Shaping a minibinder for a Parcubacteria nuclease domain

A tryptophan sits on a strand at one end of this binding site, offering both a broad ring to rest against and a hydrogen bond donor. It belongs to the target, a Phage-Barnase-EndoU-ColicinE5/D-RelE like nuclease 3 domain-containing protein from the Parcubacteria group. All structures and binding outcomes here are computational predictions, and none comes from an assay.

The target sequence, possibly one domain of the protein: MLQYVYYHAYIRGTPKRGPIVITHGQLCKVKPSLLKELNKQINFVDRWVYLSTKALKHIHDRHIFDKNSPDDFKIILDSLTQIIKYPDEVRKNHKSKRGDFLFIKKINNYTYYVSLEVINASNLDVVSASVTGTKYIEKLLLLWSWDPANPPS

The starting minibinder, 69 residues long: LSEELRREIRRGRRVAIRSALAELRGRGYDVSEADLNVTVHVDEREGVFAYEIRVENPREAPPGQAALQ

Backbone model:
């Protein structure tokens, strides 16, 4: 599925002439125990997390052009589903203009997040993903954290 | 296809259409839902869906119209 969204984002692209193609894919489902905590904050009905060609291009451009960090982009792509399904922490994204929740996971000694937003009380969309410093994360309200004795189901 | 899966596809299709319309209008196109050709890609075992939304003959909106929508 992620390869399919990538194909339409970068291989097919948007030609100057001819048809425009936009892909919106179901990436994965949020685990039920985690879903319960999210619905205390904002009600929504769809358990699917969606990834669009727009969101993927935003994440790519931010890391390749703005940050010059292609290695972080590759790690995010390879880990996107695992960050959403098996995060270390989930925090409320109350200090940002976009995104409702940050799904946070430490990978290779760096901390990464995926920002998810509830769209029209319906579903979760990927808005952004990035490497982050822990000082920013610590300021956000903790909604859920991983417990090795009781992992998400 | 199970009935639960069909319902999930219908919901996801509506979401994908709304998102595609917003994106196309933000890029300056004059589009409606009737202009969209939607292909649904399904993996019944893994529950993996992709909504490929195609606009064959995109028309540019008059200057300023996209900002009103």
């Amino acid at each position: 599925m992620l390869q399919y969204v990538y194909y339409h984002a970068y291989i097919r692209g948007t030609p100057k002439r001819g048809p425009i193609v936009i892909t919106h894919g179901q990436l994965c489902k949020v685990k039920p125990s985690l879903l319960k905590e999210l619905n205390k904050q904002i009600n929504f009905v769809d358990r699917w997390v969606y990834l669009s060609t727009k969101a993927l291009k935003h994440i790519h451009d931010r890391h390749i052009f703005d940050k010059n960090s292609p290695d972080d982009f590759k790690i995010i792509l390879d880990s996107l589903t695992q960050i959403i399904k098996y995060p270390d922490e989930v925090r409320k994204n109350h200090k940002s203009k976009r995104g409702d929740f940050l799904f946070i996971k430490k990978i290779n000694n760096y901390t990464y997040y995926v920002s998810l937003e509830v769209i029209n009380a319906s579903n979760l969309d990927v808005v952004s993903a990035s490497v982050t410093g822990t000082k920013y994360i610590e300021k956000l309200l903790l909604l859920w954290s991983w417990d090795p004795a009781n992992p998400p189901s | 296809l199970s009935e639960e899966l069909r319902r999930e596809i219908r919901r996801g299709r509506r979401v994908a259409i709304r998102s595609a319309l917003a994106e196309l209008r933000g890029r300056g196109y004059d589009v409606s839902e009737a202009d969209l050709n939607v292909t649904v890609h399904v993996d019944e075992r893994e529950g993996v869906f992709a909504y490929e939304i195609r606009v064959e003959n995109p028309r540019e909106a008059p200057p300023g119209q996209a900002a009103l929508q």

At the start, the binder's second strand pairs with a target strand: binder Phe49, Tyr51, Ile53 and Val55 make backbone hydrogen bonds with target Gln26, His24, Ile22 and Ile20, respectively. The binder's first helix lies alongside, with Glu8 reaching target Lys29 and the tryptophan, Trp48. Each trial alters the best design so far, called the incumbent, and is judged against it.

What does R27M/I53K do to the starting design? It makes a far poorer predicted binder, with no reliable placement on the target. Binder Arg27, in the first helix, only grazes target Thr14 and Ile20, while Ile53 sits within the paired strand opposite target Ile22. Lysine can form the same backbone bonds, but its charge may suit these nonpolar surroundings badly. Since the changes come together, neither can take the blame alone.

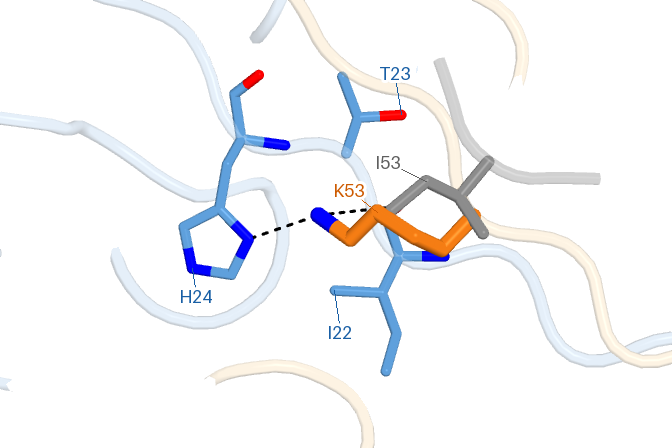
I53K is shown with target Ile22, Thr23 and His24, with the old side chain in gray, the new one in orange and target residues in blue. The close-ups each come from a single predicted structure, whose polar contacts are dashed; the description keeps to bonds found in a majority of the models.

How does E8L fare in the first helix? The change is predicted to be damaging and is dropped. Binder Glu8 forms a salt bridge with target Lys29 and a hydrogen bond to Trp48. Leucine's side chain can make neither, which may be why the model no longer settles on a bound arrangement.

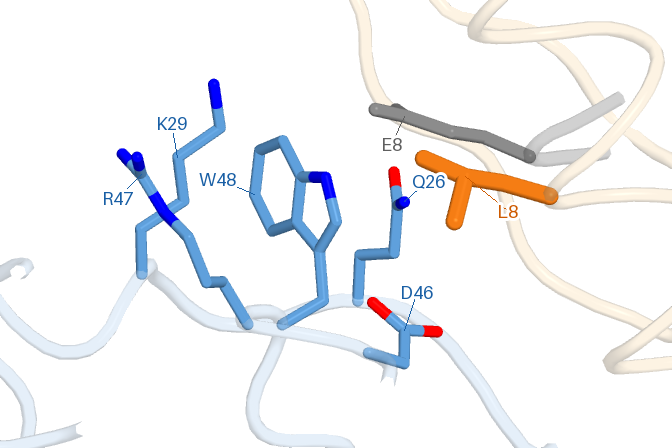
E8L is shown with target Gln26, Lys29, Asp46, Arg47 and Trp48.

What comes of R54K, in the second strand? It is predicted to be tolerated, without displacing the incumbent. Like arginine, lysine rests on target Pro19 and Val21. The close approach to positively charged target Arg12 disappears, and binder Val15 and Tyr51 gain packing, but binder Glu52 loses its hydrogen bond to target Tyr4. These shifts may cancel out.

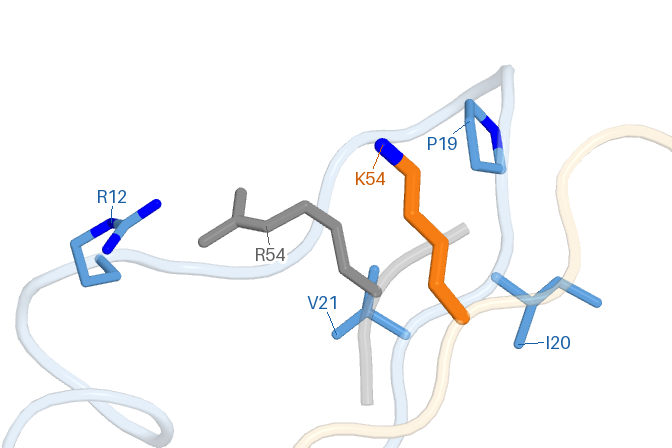
R54K appears beside target Arg12, Pro19, Ile20 and Val21.

What happens when E8K reverses a charge on the helix? The design is a much poorer predicted binder. Its position on the target becomes uncertain, and a likely reason is that the binder now presents a positive charge to target Lys29, turning glutamate's attraction into repulsion.

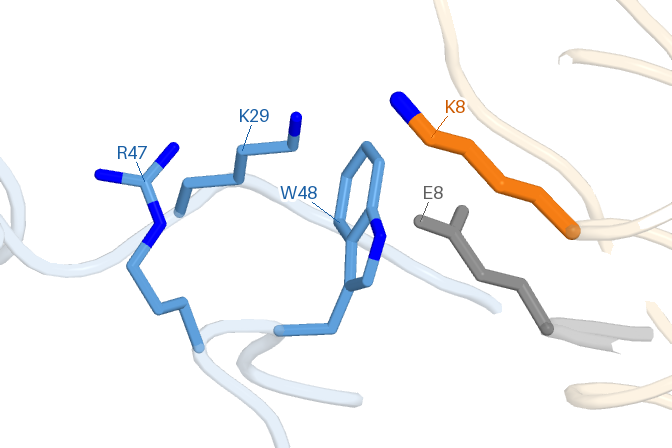
E8K is drawn with target Lys29, Arg47 and Trp48.

How does S19K, farther along that helix, compare? It gives a better predicted binder and becomes the incumbent. Binder Ser19 has no lasting contact with the target, whereas lysine lies against target His24 and forms a salt bridge with Asp125. Its length and charge both appear useful here. The helix also gains contacts elsewhere: Arg11 forms a salt bridge with target Asp46, while Glu8 and Val15 settle against target Trp48 and Tyr50, respectively.

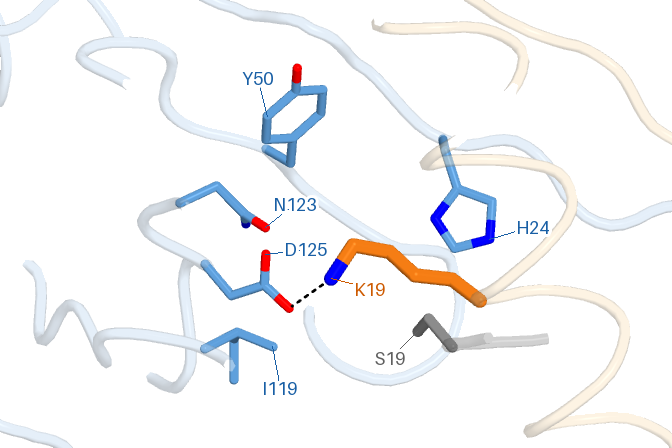
S19K is shown among target His24, Tyr50, Ile119, Asn123 and Asp125.

What is the effect of L24Y? It is predicted to be severely damaging. Binder Leu24, in the first helix, nestles against target Ile20 and Ile22, and with tyrosine no convincing complex emerges. A larger, rigid ring with a polar tip probably fits this aliphatic patch less well.

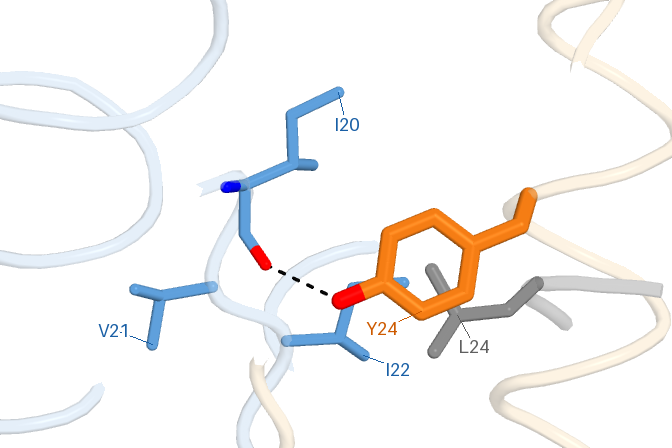
L24Y appears with target Ile20, Val21 and Ile22.

Where does F49Y/E56K lead? The result is a far poorer predicted binder that cannot be placed with confidence. Besides pairing its backbone, binder Phe49 leans on target Gln26 and Trp48, while Glu56, in a loop, merely brushes target Gly18 and Pro19. The added hydroxyl may crowd the ring's surroundings, but the charge reversal could also be responsible.

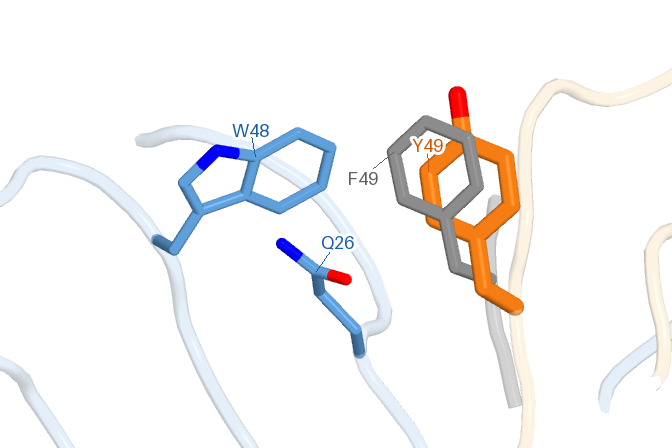
F49Y is drawn beside target Gln26 and Trp48.

What does E8L do now that the binder carries Lys19? It again yields a poorer predicted binder. This time leucine is modelled against target Trp48, but glutamate's salt bridge to Lys29 and hydrogen bond to Trp48 are gone. Binder His41 and Glu52 also lose their hydrogen bonds to target Tyr4. Nonpolar contact alone seems an inadequate substitute.

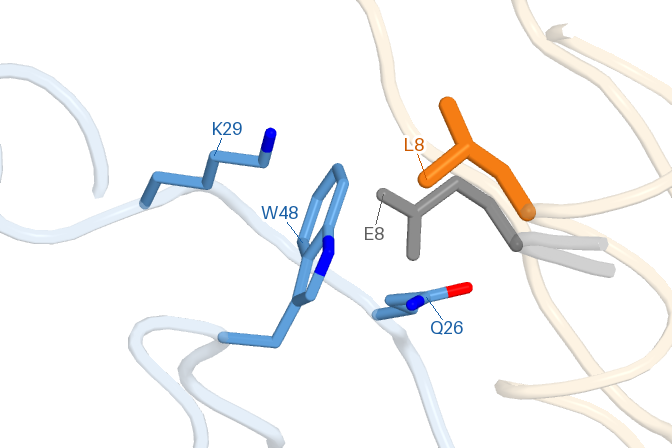
E8L is shown with target Gln26, Lys29 and Trp48.

How does the second strand take A50I? The change is predicted to be advantageous and is carried forward. In the incumbent, binder Ala50 touches target Met1. Isoleucine keeps that contact and extends to Val5 on a target helix. The gain plausibly comes from covering more nonpolar surface, helped by the preference of beta-branched residues for strands.

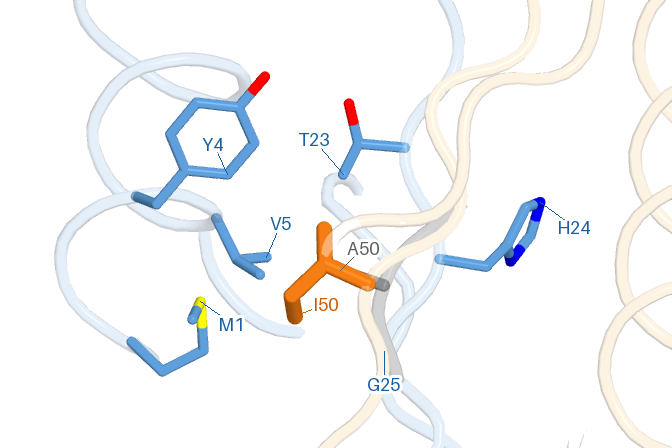
A50I appears with target Met1, Tyr4, Val5, Thr23, His24 and Gly25.

What follows from I50V/R54K? The pair is predicted to be tolerated, and the incumbent stays. Binder Val50 still meets target Met1 and Val5 and adds Tyr4, while Lys54 keeps arginine's contacts with target Pro19 and Val21. Both changes preserve the character of the side chain, which fits the level outcome.

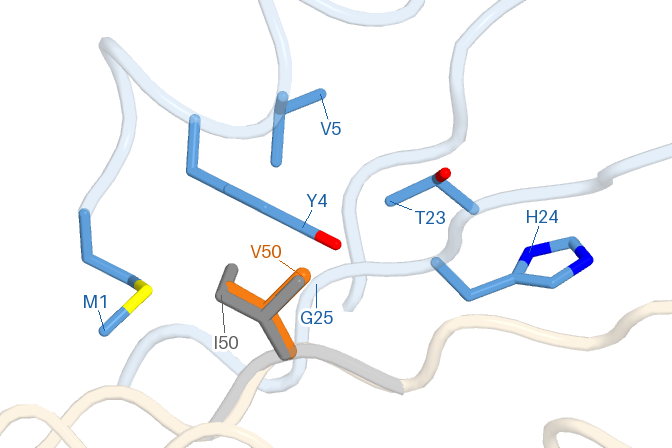
I50V is drawn with target Met1, Tyr4, Val5, Thr23, His24 and Gly25.

And V48T/Y51H, on the same strand? This design is a better predicted binder and takes over as the incumbent. Binder Val48 touches target Met1 and Leu27; threonine gives up Met1 but stays against Leu27 and hydrogen bonds to its backbone. Binder His51 retains tyrosine's backbone pairing with target His24 and hydrogen bond to Gln26, though not the packing against Gln26. Binder Glu8 also gains packing against target Lys29. Threonine's new bond is an appealing explanation, but neither change is tested alone.

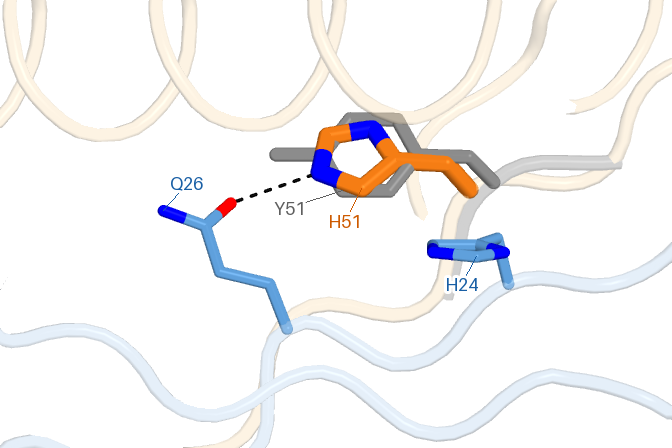
Y51H is shown beside target His24 and Gln26.

What does T39S do in the first strand? It is predicted to be neutral and is not kept. Neither threonine nor serine makes sustained contact with the target. Elsewhere, binder Glu8 loses its packing against target Lys29 and its hydrogen bond to Trp48, and binder Arg54 leaves target Pro19, all without evident cost.

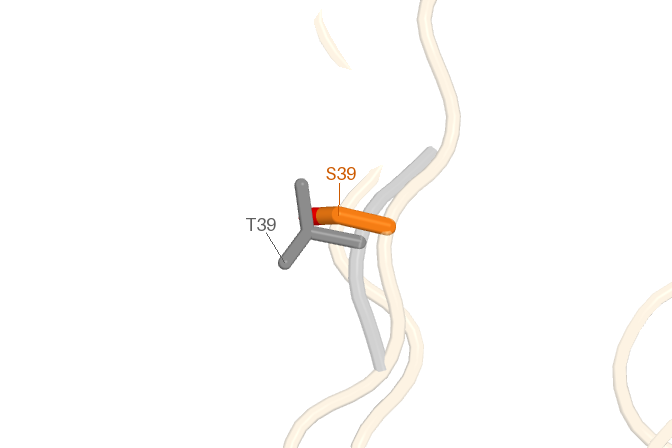
T39S is shown with no target residue near enough to draw.

How does V15E/H51F turn out? It is predicted to be strongly damaging. Binder Val15 rests on target Tyr50, whereas glutamate only skims Tyr50 and Asn123. Binder Phe51 keeps the backbone pairing and lies against target Gln26, but cannot hydrogen bond to it. The lost helix packing, the lost polar bond or both could account for the drop.

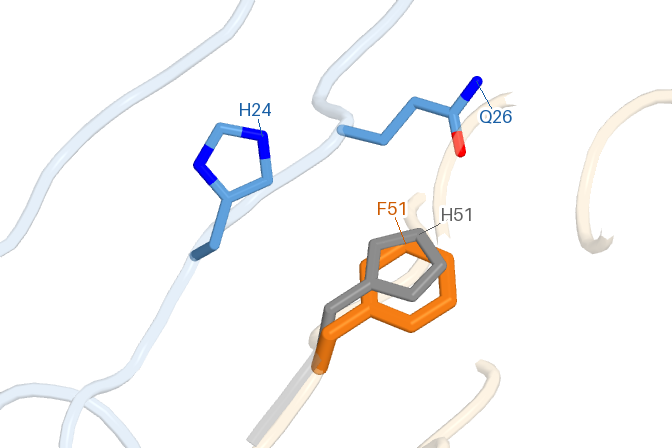
H51F appears with target His24 and Gln26.

What about I9L, in the first helix? The change is predicted to be tolerated, leaving the incumbent in place. Either side chain scarcely reaches target Gln26, so the altered branching probably matters little. Binder His41 gains contact with target Tyr4, while binder Glu8 loses its packing against target Lys29.

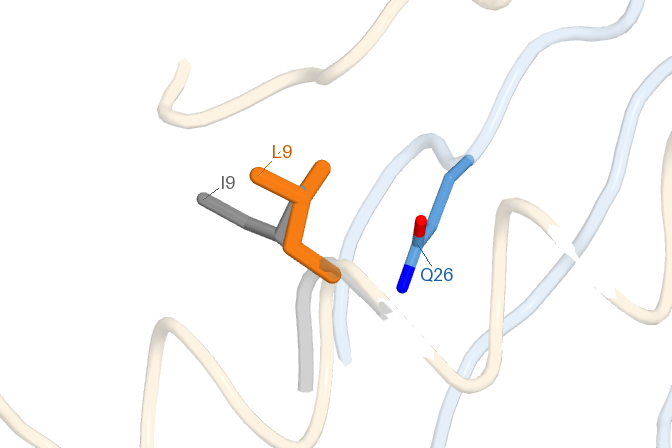
I9L is drawn beside target Gln26.

What results from E8W? The design is a far poorer predicted binder, without a dependable bound arrangement. In the incumbent, binder Glu8 has a backbone hydrogen bond with target Gln26 and lies against Lys29 and Trp48 while making its polar bonds to them. Tryptophan removes the negative charge and may also be too bulky for this space.

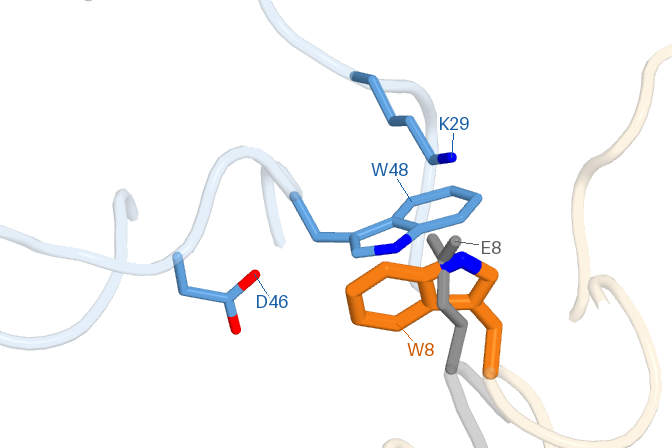
E8W is shown with target Lys29, Asp46 and Trp48.

How does D43I, in the first strand, fare? It is predicted to be highly damaging. Both aspartate and isoleucine touch target Met1, so the local contacts do not explain the result. Binder His51 loses its hydrogen bond to target Gln26 and binder Glu8 its packing against target Lys29, which may reflect a wider shift in fit.

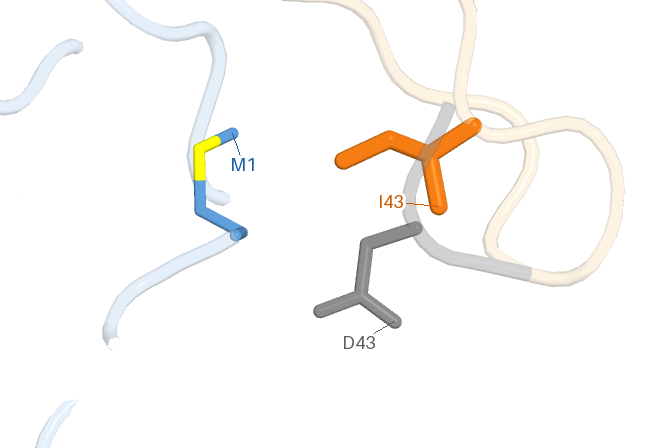
D43I appears next to target Met1.

What does V15M/E46S bring? It gives a comparable predicted binder and is not adopted. Binder Met15 preserves valine's contact with target Tyr50 and also reaches Asn123. In a binder loop, Glu46 only grazes target Leu27, Asp78, Thr81 and Lys85, and serine remains marginal, near Leu27 and Thr81. Keeping a nonpolar side chain against target Tyr50 may be sufficient.

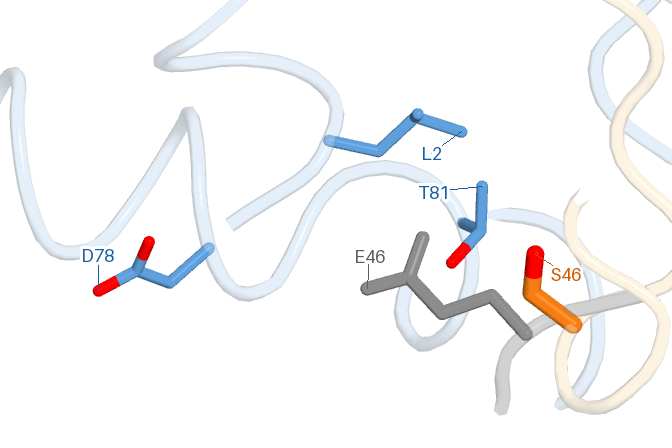
E46S is drawn with target Leu2, Asp78 and Thr81.

What is the outcome of E8F? The change is predicted to be very damaging, and the complex can no longer be modelled with confidence. Phenylalanine cannot reproduce glutamate's polar bonds to target Lys29 and Trp48. Every replacement tried here forfeits the salt bridge, and aromatic bulk or positive charge seems to add a penalty beyond that seen with leucine.

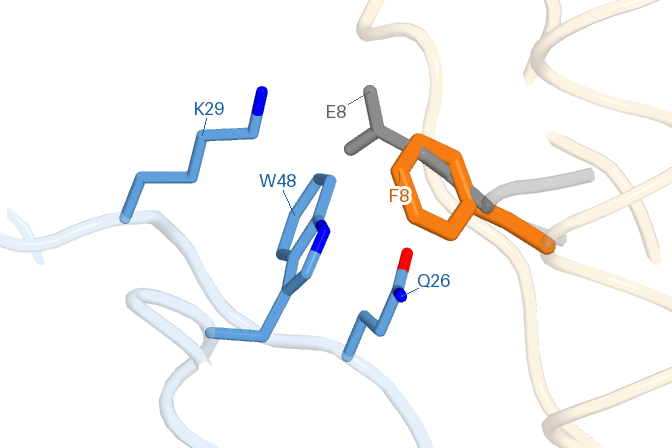
E8F is shown with target Gln26, Lys29 and Trp48.

The best design overall carries S19K/V48T/A50I/Y51H. It is a far better predicted binder than the start, with a confidently modelled interface.

Its sequence: LSEELRREIRRGRRVAIRKALAELRGRGYDVSEADLNVTVHVDEREGTFIHEIRVENPREAPPGQAALQ

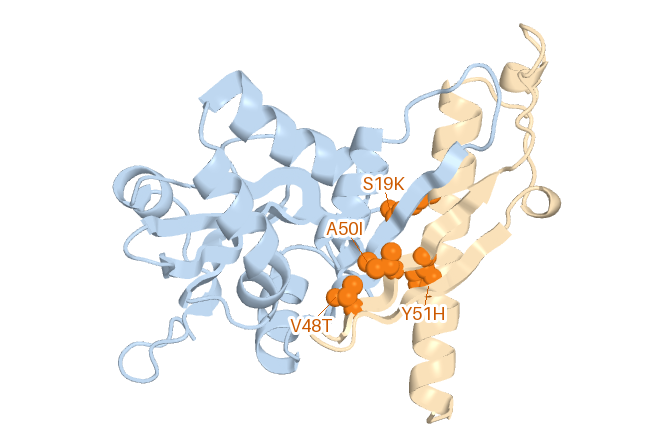
The whole final complex is shown with the target in pale blue, the binder in pale orange and the side chains that differ from the start as orange spheres.

What, then, does this target want from a binder? The predictions favor a strand paired along target Ile20 to Gln26 through binder positions 49, 51, 53 and 55. On that strand they favor a branched nonpolar side chain at 50, isoleucine or apparently valine, to cover target Met1 and Val5. Binder Thr48 and His51 are favored as a pair, hydrogen bonding to target Leu27 and Gln26, and either arginine or lysine serves at binder position 54.

On the binder's helix, the predictions favor complementary charges: Glu8 facing target Lys29 and Trp48, and Lys19 reaching target Asp125. They also favor leucine at binder position 24 against target Ile20 and Ile22, and probably a nonpolar residue at 15 against target Tyr50.

The binder changes to avoid are nonpolar, aromatic or positive residues at 8, tyrosine at 24 and isoleucine at 43. The predictions also weigh heavily against R27M/I53K, F49Y/E56K and V15E/H51F, although the share of each change within those pairs remains unknown.